# Reshaping an Antibody Fv Against a DUF2087 Domain-Containing Protein

The surface at stake is a strongly basic patch on a DUF2087 domain-containing protein from Alphaproteobacteria. Helices and a strand meet there, and arginines sit beside greasy and aromatic side chains. The binder is an antibody Fv, a paired heavy-chain and light-chain variable domain. All structures here are computer models, and the binding effects are predictions made from those modelled interfaces, not measurements. Whether any of these designs really binds is unknown.

Target: MLGMQDKTIDNALLALRKQIIRAGGKGLNHVEVLLRQRGVDMPRVMPPKRQDAAKRGHMRLLVLEALIDGPKPLTGIAEYVSARRPEIDYSVAYTRCGQCLAKLRNAGRVRREGRMWRNRR

Starting antibody: VH: EVQLVESGAEVKKPGASVKVSCKASGYTFTSYAMHWVRQAPGQRLEWMGWINPKSGKTKYSQKFQDRVTITRDTSASTAYMELSSLRSEDTAIYYCARALEQIKSDSEDSISYELAYWGQGTLVTVSS VL: QSALTQPASVSGSPGQSITISCTGTSSGSDLVPPVSWFQQHPGKAPKLMLYDDSKRPSGVSSRFSGSKSGNTASLTISGLQAEDEADYYCSSEGPHDAVVFGGGTKLTVL

Computed backbone of the complex, before any changes:
Amino acid sequence: MLGMQDKTIDNALLALRKQIIRAGGKGLNHVEVLLRQRGVDMPRVMPPKRQDAAKRGHMRLLVLEALIDGPKPLTGIAEYVSARRPEIDYSVAYTRCGQCLAKLRNAGRVRREGRMWRNRR
Amino acid sequence: EVQLVESGAEVKKPGASVKVSCKASGYTFTSYAMHWVRQAPGQRLEWMGWINPKSGKTKYSQKFQDRVTITRDTSASTAYMELSSLRSEDTAIYYCARALEQIKSDSEDSISYELAYWGQGTLVTVSS
Amino acid sequence: QSALTQPASVSGSPGQSITISCTGTSSGSDLVPPVSWFQQHPGKAPKLMLYDDSKRPSGVSSRFSGSKSGNTASLTISGLQAEDEADYYCSSEGPHDAVVFGGGTKLTVL
């Protein structure tokens, strides 16, 4: 009984630690102090390679925002997004804008005419 | 009838420059972008850049931007491509190609990238 | 800078249909910009056969058709004829407003 409860507590703290590292948030120092006090090894946690859902929503909003003033080619949309997300390399922004446009097209929100993308309507 | 007639074949030494002309007829020269594309023997097509003949504005491939200059003479309905600091790997056929669609504004966004009409090609040979 | 991959060669018999693929090199990414297709006979300039994924210029036979789905564009030639023997290139837009060409596909009519 005692060993089962200790293992359950340690696994819960490791899971919480992993959640905080991957999503961000408060309390990482306190969780790590508790794990140290219990003698639990703390493995390296890799952050997710792609942005979280909130950051993907911001990218989608920027893509739609880029089209408010009229049609743009993918490169023009990528330049608009890059100017507002300078932490993202242009080549990454270009690829993400392309994928975003494909999803928006499939959802009926945008269309492509030649090189130009536009709001539907 | 749209026609693009390029200048004759050229033989150059490494380090020299070459200027290829492309005389257009059968349409309003200033209404359509002119692209330049090259093809080395047995190799794929390679885009070099475009010019808006009305404004003179250009866009260059990142590979060539330090060595290529695209110009035009609107009174002669002629586009030019000059490539400097020639190397043996610049041996290729150089094509001019007219965009499919009219330029609608001075914006780069209005340039058509569909290459509808092509010159006969100009062979440039770079050898010692 | 090769963003477009084509098979090196395809072949078919007269009267058959063949398809040439053009695949973007970004794994898991759609090929979003419009695709054009060119036919090039030996010693000749390229000829525009299709643009905007599937549109034919005036004077191009309806035997030539195009489609695009996901990461791949396709050129289909129906009713294959001897004069269709040529090199075929796809092209699209890349980053920094570059035109990007595929490596080309040699079509042989057997």
């Amino acid at each position: 009984m005692l060993g089962m409860q200790d293992k359950t507590i340690d696994n819960a703290l490791l899971a919480l630690r992993k959640q905080i590292i991957r999503a961000g948030g408060k309390g990482l120092n306190h969780v790590e102090v508790l794990l140290r006090q219990r003698g639990v090894d703390m493995p390296r946690v890799m952050p997710p390679k792609r942005q979280d859902a909130a950051k993907r929503g911001h990218m989608r909003l920027l893509v739609l925002e880029a089209l408010i003033d009229g049609p743009k080619p993918l490169t023009g949309i990528a330049e608009y997004v890059s100017a507002r997300r300078p932490e993202i390399d242009y080549s990454v922004a270009y690829t993400r804008c392309g994928q975003c446009l494909a999803k928006l097209r499939n959802a009926g929100r945008v269309r492509r005419e030649g090189r130009m993308w536009r709001n539907r309507r | 009838e749209v026609q693009l007639v390029e200048s004759g074949a050229e033989v150059k030494k490494p380090g020299a420059s070459v200027k290829v002309s492309c005389k257009a007829s059968g349409y309003t020269f200033t209404s359509y972008a002119m692209h330049w594309v090259r093809q080395a023997p047995g190799q794929r097509l390679e885009w070099m850049g475009w010019i808006n003949p009305k404004s003179g504005k250009t866009k260059y491939s990142q590979k060539f931007q330090d060595r290529v200059t695209i110009t035009r003479d609107t009174s002669a309905s002629t586009a030019y491509m000059e490539l400097s600091s020639l190397r043996s790997e610049d041996t290729a056929i150089y094509y001019c190609a007219r965009a499919l669609e009219q330029i609608k504004s001075d914006s780069e966004d209005s340039i058509s990238y569909e290459l509808a009409y092509w010159g006969q090609g100009t062979l440039v040979t770079v050898s010692s | 800078q090769s963003a477009l991959t084509q098979p090196a060669s395809v072949s078919g018999s007269p009267g058959q249909s063949i398809t040439i693929s053009c695949t973007g090199t970004s794994s898991g990414s759609d090929l979003v910009p419009p695709v054009s297709w060119f036919q090039q006979h030996p010693g000749k300039a390229p000829k525009l056969m299709l643009y905007d994924d599937s549109k034919r210029p005036s004077g191009v036979s309806s035997r030539f058709s195009g489609s695009k789905s996901g990461n791949t564009a396709s050129l289909t030639i129906s009713g294959l004829q001897a004069e269709d023997e040529a090199d075929y290139y796809c092209s699209s837009e890349g980053p920094h407003d570059a035109v990007v060409f595929g490596g080309g596909t040699k079509l042989t009519v057997l």

Residues are numbered sequentially along each chain, not by an antibody numbering scheme. On the target, the patch includes the helical residues Leu74, Thr75, Tyr90, Ser91, Tyr94, Thr95, Gly98, Gln99, Ala102 and Arg105. Next to them lie Pro73, Arg112, Gly114, Arg115, Met116 and Trp117, with the acidic Glu79 nearby.

The light chain covers most of this surface. Its Asp52 and Asp53 pair with target Arg112, while Glu93 and Asp97 pair with target Arg115. Val32, Pro33 and Pro34 supply nonpolar contacts. The heavy chain contributes mainly through CDR-H3, where Asp109 meets target Pro73 and Met116, and Tyr113 lies against target Arg115.

Each design below is compared with the baseline, the best design up to that point. The starting antibody is the first baseline.

Design 1. The substitutions are light-chain Ser29 to Arg in CDR-L1 and light-chain Gly94 to Arg in CDR-L3. Ser29 makes slight contact with target Thr95 and Gln99, and Gly94 with target Thr75 and Tyr94. This design ranks far lower than the baseline, which is kept. The model gives no reliable placement for either arginine, so no new contacts can be read. A likely reason is that two bulky positive charges suit an arginine-rich surface poorly.

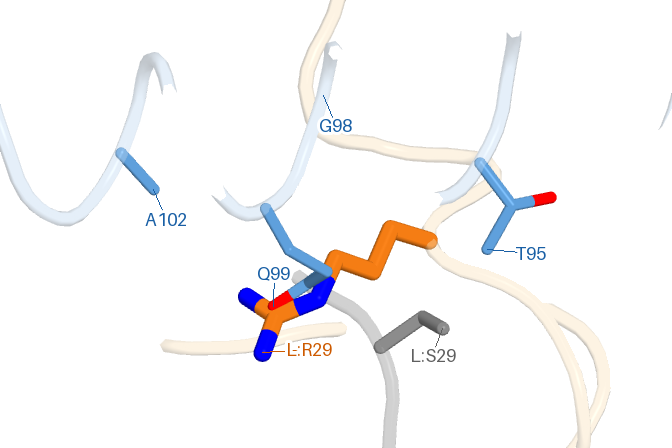
Light-chain Ser29 to Arg, set in the baseline's pose, with the old side chain in gray, the new one in orange and target residues Thr95, Gly98, Gln99 and Ala102 in blue. The close-ups each come from a single predicted structure, whose polar contacts are dashed; a bond that most other predictions lack is treated as absent in the text.

Design 2. Heavy-chain Glu108 in CDR-H3, which lightly touches target Arg115, changes to Met. Light-chain Asp52 in CDR-L2, which forms a salt bridge with target Arg112, changes to Thr. Predicted binding is weaker, and the baseline stays. Met108 still only grazes Arg115, and Thr52 only grazes Arg112, although the backbone of light-chain Ser27 gains a hydrogen bond to target Gln99. Losing negative charge near the target's arginines probably matters, but the two substitutions cannot be separated.

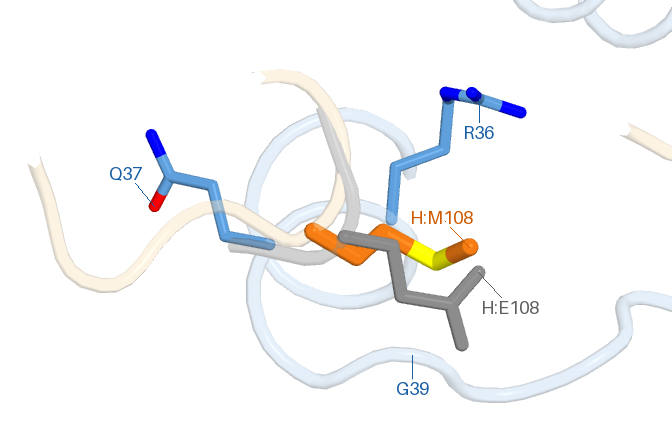
Heavy-chain Glu108 to Met, with target residues Arg36, Gln37 and Gly39 drawn.

Design 3. Two CDR-L1 substitutions come together: light-chain Ser29 to Thr and light-chain Val32 to Asn. Ser29 has only slight contact with target Thr95 and Gln99, whereas Val32 rests against target Leu74, Gly98 and Trp117. The design ranks level with the baseline, which is retained. Thr29 now sits against Gln99. The Asn32 side chain hydrogen-bonds to the backbone of Gly98, and its own backbone bonds to Arg112, but contact with Leu74 is gone. Perhaps the polar gains and the nonpolar loss roughly cancel.

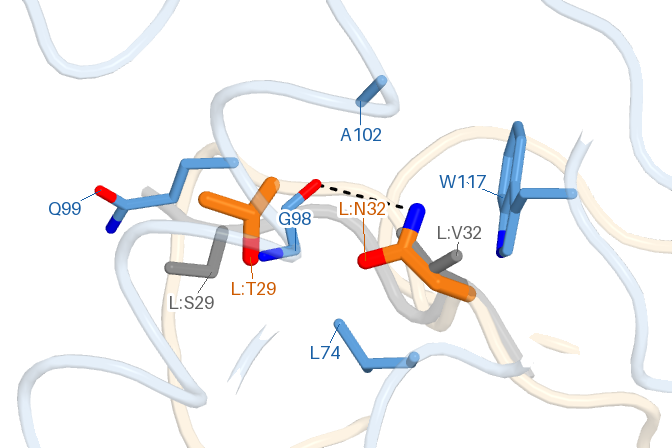
Light-chain Val32 to Asn and Ser29 to Thr, beside target residues Leu74, Gly98, Gln99, Ala102 and Trp117.

Design 4. Heavy-chain Asp109, in contact with target Pro73 and Met116, becomes Ile. Light-chain Asp30 in CDR-L1, in contact with target Ala102, becomes Ser. Together they are expected to hurt binding, and the baseline is unchanged. Ile109 keeps both neighbors and adds a backbone hydrogen bond to Arg115, so its contacts don't explain the result. Ser30 loses Ala102 and has only slight contact with Tyr94 and Gly98, which may account for part of the drop.

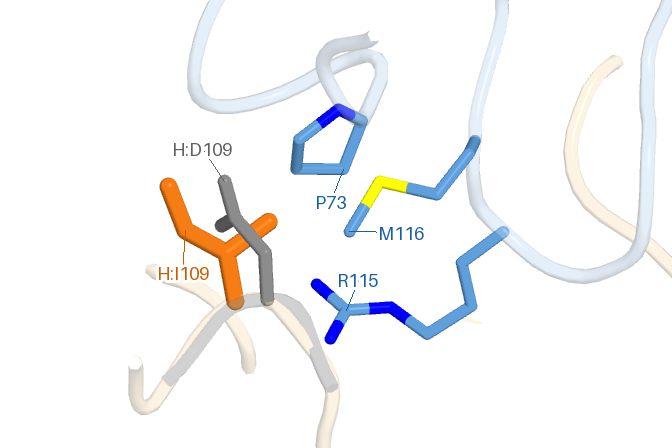
Heavy-chain Asp109 to Ile, near target residues Pro73, Arg115 and Met116.

Design 5. Three substitutions are combined: heavy-chain Asp109 to Gln, light-chain Val32 to Phe and light-chain Glu93 to Leu. Asp109 and Val32 make the contacts already described. Glu93, in CDR-L3, bonds to target Thr75, pairs with target Arg115 and makes a backbone hydrogen bond to target Tyr94. Predicted binding is far weaker, so the baseline holds. The whole pose shifts. Gln109 keeps Pro73 but not Met116, Phe32 finds no lasting contact, and Leu93 only brushes Arg115. Light-chain Asp30 does gain a salt bridge with Arg105. Leucine's lack of charge and polarity is one plausible cause among the three changes.

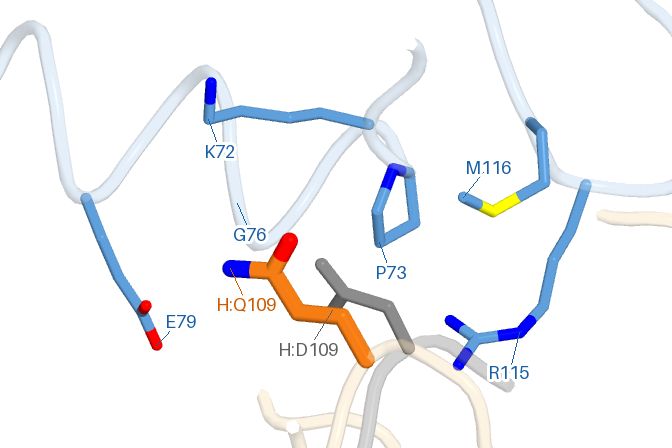
Heavy-chain Asp109 to Gln, with target residues Lys72, Pro73, Gly76, Glu79, Arg115 and Met116.

Design 6. Heavy-chain Tyr113, which lies against target Arg115, changes to Asp, and light-chain Ser29, lightly touching target Thr95 and Gln99, changes to Asn. The design falls far below the baseline, which remains in place. Neither new side chain has a trustworthy modelled position. One possible reason is that aspartate lacks the large aromatic ring that tyrosine offers Arg115, though the pairing leaves this unproven.

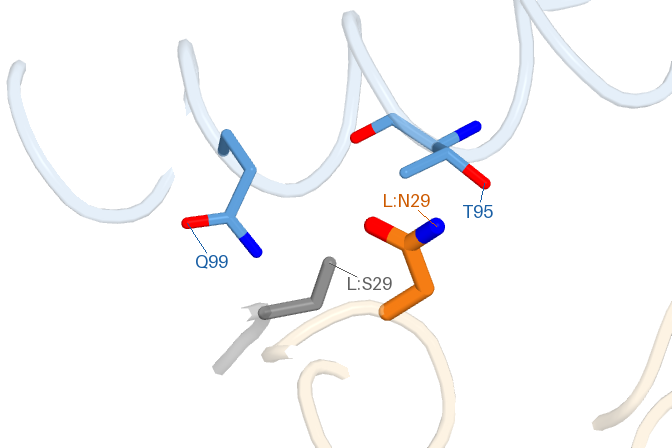
Light-chain Ser29 to Asn, set in the baseline's pose, with target residues Thr95 and Gln99.

Design 7. Light-chain Asp53 in CDR-L2, in a salt bridge with target Arg112, becomes His. Light-chain Asp97 in CDR-L3 becomes Thr; the aspartate bonds to target Thr75 and pairs with target Arg115, but also lies near the like-charged Glu79. Predicted binding is about equal to the baseline's, and the baseline is kept. His53 hydrogen-bonds to Arg112, while Thr97 has no lasting contact. Light-chain His96 gains a hydrogen bond to Ser91, but Asp30 loses Ala102 and Pro34 loses Arg112. Removing the like charge near Glu79 may offset some of these losses.

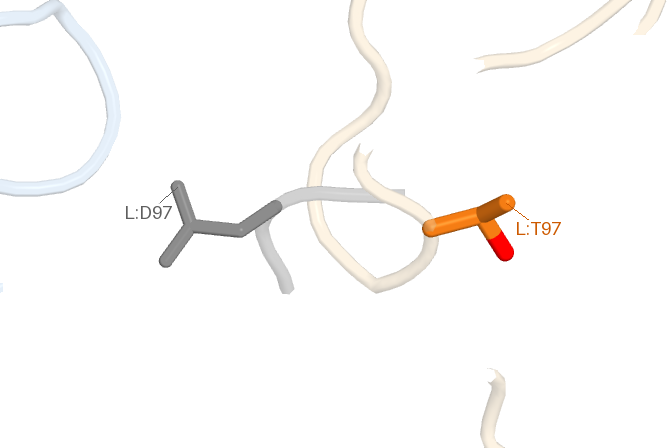
Light-chain Asp97 to Thr, with no target residue close enough to be drawn.

Design 8. Heavy-chain Ile111, with slight contact to target Arg115, becomes Tyr. Light-chain Asp52, paired with target Arg112, becomes Glu, and light-chain Pro95, resting against target Tyr94, becomes Arg. This combination ranks far lower, and the baseline stands. No confident contacts can be assigned to the new residues. Replacing a compact proline with a large, positively charged arginine is a likely problem on this basic surface, but the other two substitutions may contribute.

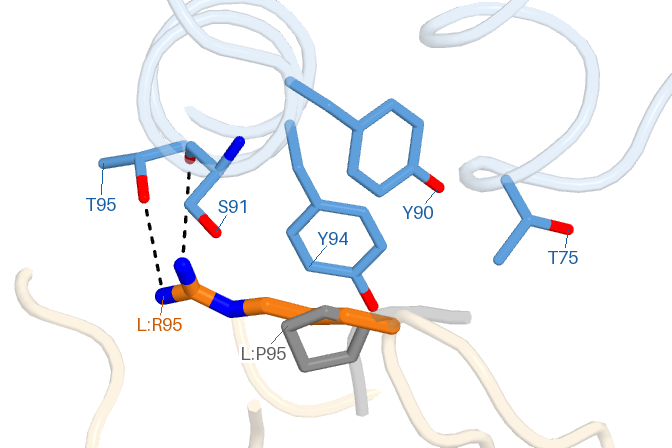
Light-chain Pro95 to Arg, with target residues Thr75, Tyr90, Ser91, Tyr94 and Thr95.

Design 9. Light-chain Asp52, the salt-bridge partner of target Arg112, becomes Lys. Light-chain Glu93, which engages target Thr75, Tyr94 and Arg115, becomes Asp. Predicted binding is far weaker, and the baseline carries on. The model does not place the new side chains reliably. Lysine puts a positive charge where a negative one faced Arg112, so repulsion is a reasonable inference; the shorter side chain at position 93 could also cost something.

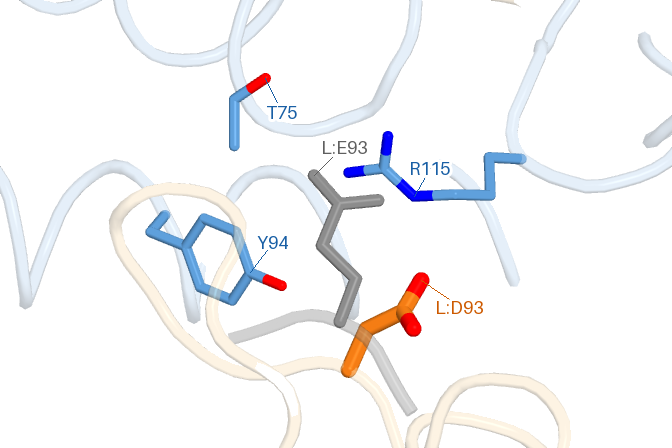
Light-chain Glu93 to Asp, with target residues Thr75, Tyr94 and Arg115.

Design 10. Heavy-chain Asp109, touching target Pro73 and Met116, becomes Pro. Light-chain Gly28 in CDR-L1, slightly touching target Gln99, becomes Asp. The pair ranks higher, and this design becomes the new baseline. Pro109 keeps Pro73 but gives up Met116, while Asp28 makes a backbone hydrogen bond to Gln99. These modest changes don't fully explain the gain; proline's rigidity may help to hold CDR-H3 in shape.

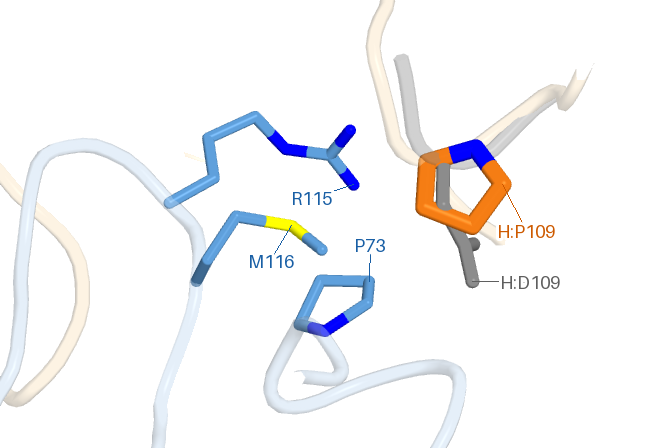
Heavy-chain Asp109 to Pro, near target residues Pro73, Arg115 and Met116.

Design 11. Light-chain Pro34 in CDR-L1, in contact with target Arg112, Gly114 and Arg115, becomes Ser. Light-chain Asp97, bound to target Thr75 and Arg115, becomes Tyr. Binding is predicted to be far weaker, so the baseline remains. Ser34 keeps only Gly114. Tyr97 stays against Thr75, with a backbone hydrogen bond to it, and also hydrogen-bonds to Glu79, but the pairing with Arg115 is lost. The smaller serine's reduced coverage is a possible cause, not an isolated one.

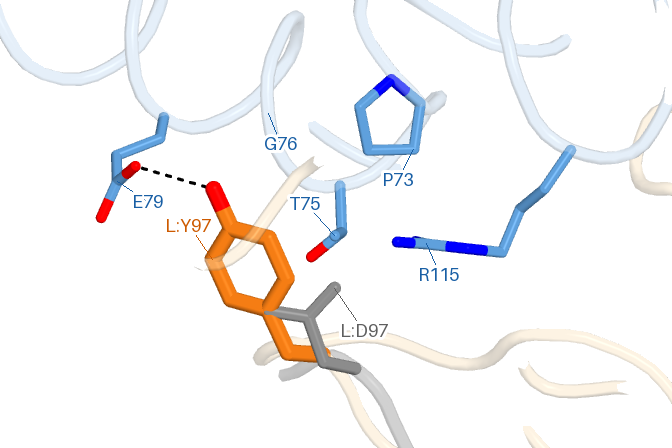
Light-chain Asp97 to Tyr, with target residues Pro73, Thr75, Gly76, Glu79 and Arg115.

Design 12. Three light-chain substitutions arrive together: Asp30 to Glu, Gly94 to Thr and Asp97 to Asn. Asp30 touches target Ala102, Gly94 has slight contact with target Thr75 and Tyr94, and Asp97 engages Thr75 and Arg115 while lying near Glu79. Predicted binding is stronger, and the design replaces the baseline. Glu30 forms a salt bridge with Arg105, Thr94 changes little, and Asn97 hydrogen-bonds to both Thr75 and Arg115. Some contacts elsewhere are lost, including that of light-chain Pro33 with Leu74. Glutamate's extra length may help it reach Arg105.

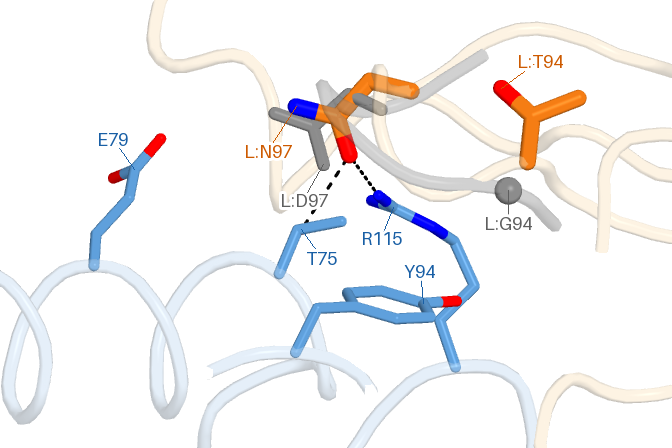
Light-chain Asp97 to Asn and Gly94 to Thr, with target residues Thr75, Glu79, Tyr94 and Arg115.

Design 13. Light-chain Ser29, now slightly touching only target Thr95, becomes Asp, and light-chain Asp53, in a salt bridge with target Arg112, becomes Gln. The design ranks far lower, leaving the baseline as it was. Asp29 touches Thr95 no more than serine did, and Gln53 only skims Arg112. Light-chain Pro34 also loses Arg112. Glutamine is neutral and cannot replace the salt bridge, which probably contributes.

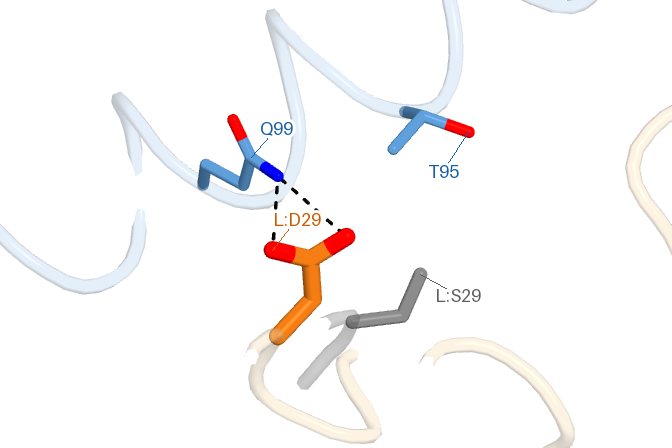
Light-chain Ser29 to Asp, with target residues Thr95 and Gln99.

Design 14. Heavy-chain Tyr113, against target Arg115, becomes His, and light-chain Asn97, hydrogen-bonded to target Thr75 and Arg115, returns to Asp. These substitutions are expected to hurt, and the baseline is kept. His113 still lies against Arg115. Asp97 forms a salt bridge with Arg115 but loses its contacts with Thr75. The added charge pairing may not repay that loss, though the smaller ring at position 113 could matter too.

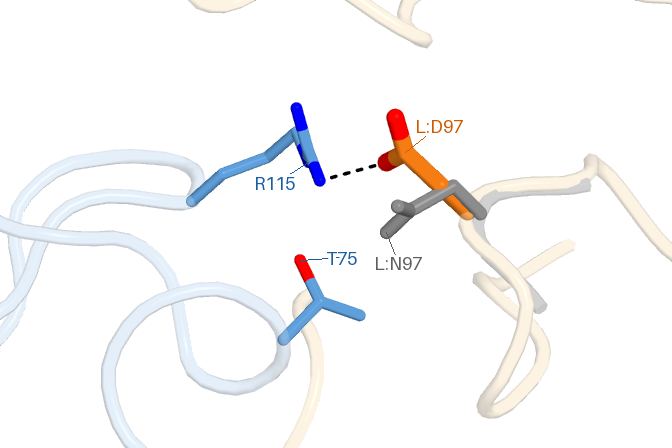
Light-chain Asn97 to Asp, with target residues Thr75 and Arg115.

Design 15. Heavy-chain Ser110 in CDR-H3, which has no lasting target contact, becomes Gly. Light-chain Ser29, slightly touching target Thr95, becomes Asn. The design ranks higher and is carried forward as the baseline. Gly110 still makes no direct contact, while Asn29 settles against Gln99. The backbones of heavy-chain Ile111 and light-chain Glu30 gain hydrogen bonds to Arg115 and Gln99, respectively, and the Glu93 side chain gains one to Tyr94. Asparagine's larger polar side chain may suit Gln99, but glycine's share is unknown.

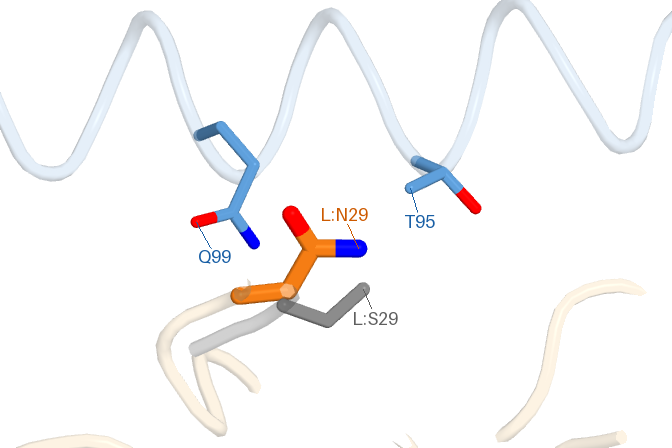
Light-chain Ser29 to Asn, with target residues Thr95 and Gln99.

Design 15 is the best overall, and its predicted binding is far stronger than that of the starting antibody.

Final antibody: VH: EVQLVESGAEVKKPGASVKVSCKASGYTFTSYAMHWVRQAPGQRLEWMGWINPKSGKTKYSQKFQDRVTITRDTSASTAYMELSSLRSEDTAIYYCARALEQIKSDSEPGISYELAYWGQGTLVTVSS VL: QSALTQPASVSGSPGQSITISCTGTSSDNELVPPVSWFQQHPGKAPKLMLYDDSKRPSGVSSRFSGSKSGNTASLTISGLQAEDEADYYCSSETPHNAVVFGGGTKLTVL

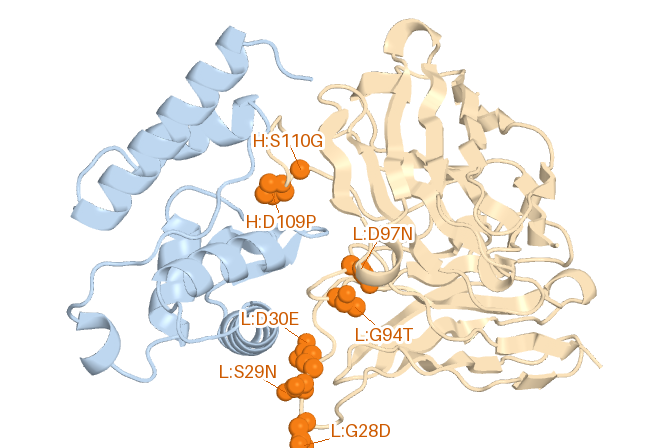
The whole final complex, with the target in pale blue, the antibody in pale orange and the side chains that differ from the start as orange spheres.

What this target wants from a binder is, above all, well-placed negative charge. The predictions favor light-chain Asp52 and Asp53 facing target Arg112, Glu93 facing Arg115, and Glu30 reaching Arg105. At position 53, a hydrogen-bonding histidine appears in a design that holds level, while glutamine appears in one that falls far behind. Charge alone is not enough: even the conservative changes Asp52 to Glu and Glu93 to Asp occur in designs that rank far lower.

Between the charges, fit matters. Light-chain Pro34 and Pro95 are best left as compact prolines, and position 32 favors a modest side chain, valine or possibly asparagine, over phenylalanine. Position 97 seems to favor small and polar, with asparagine in the best design, and position 29 favors asparagine or threonine over a charged residue. On the heavy chain, Tyr113 is worth keeping against Arg115, and proline is the only replacement at position 109 found in an improved design.

The main thing to avoid is added positive charge facing this arginine-rich patch. Every design here combines substitutions, so these lessons about single positions remain inferences, best checked one change at a time.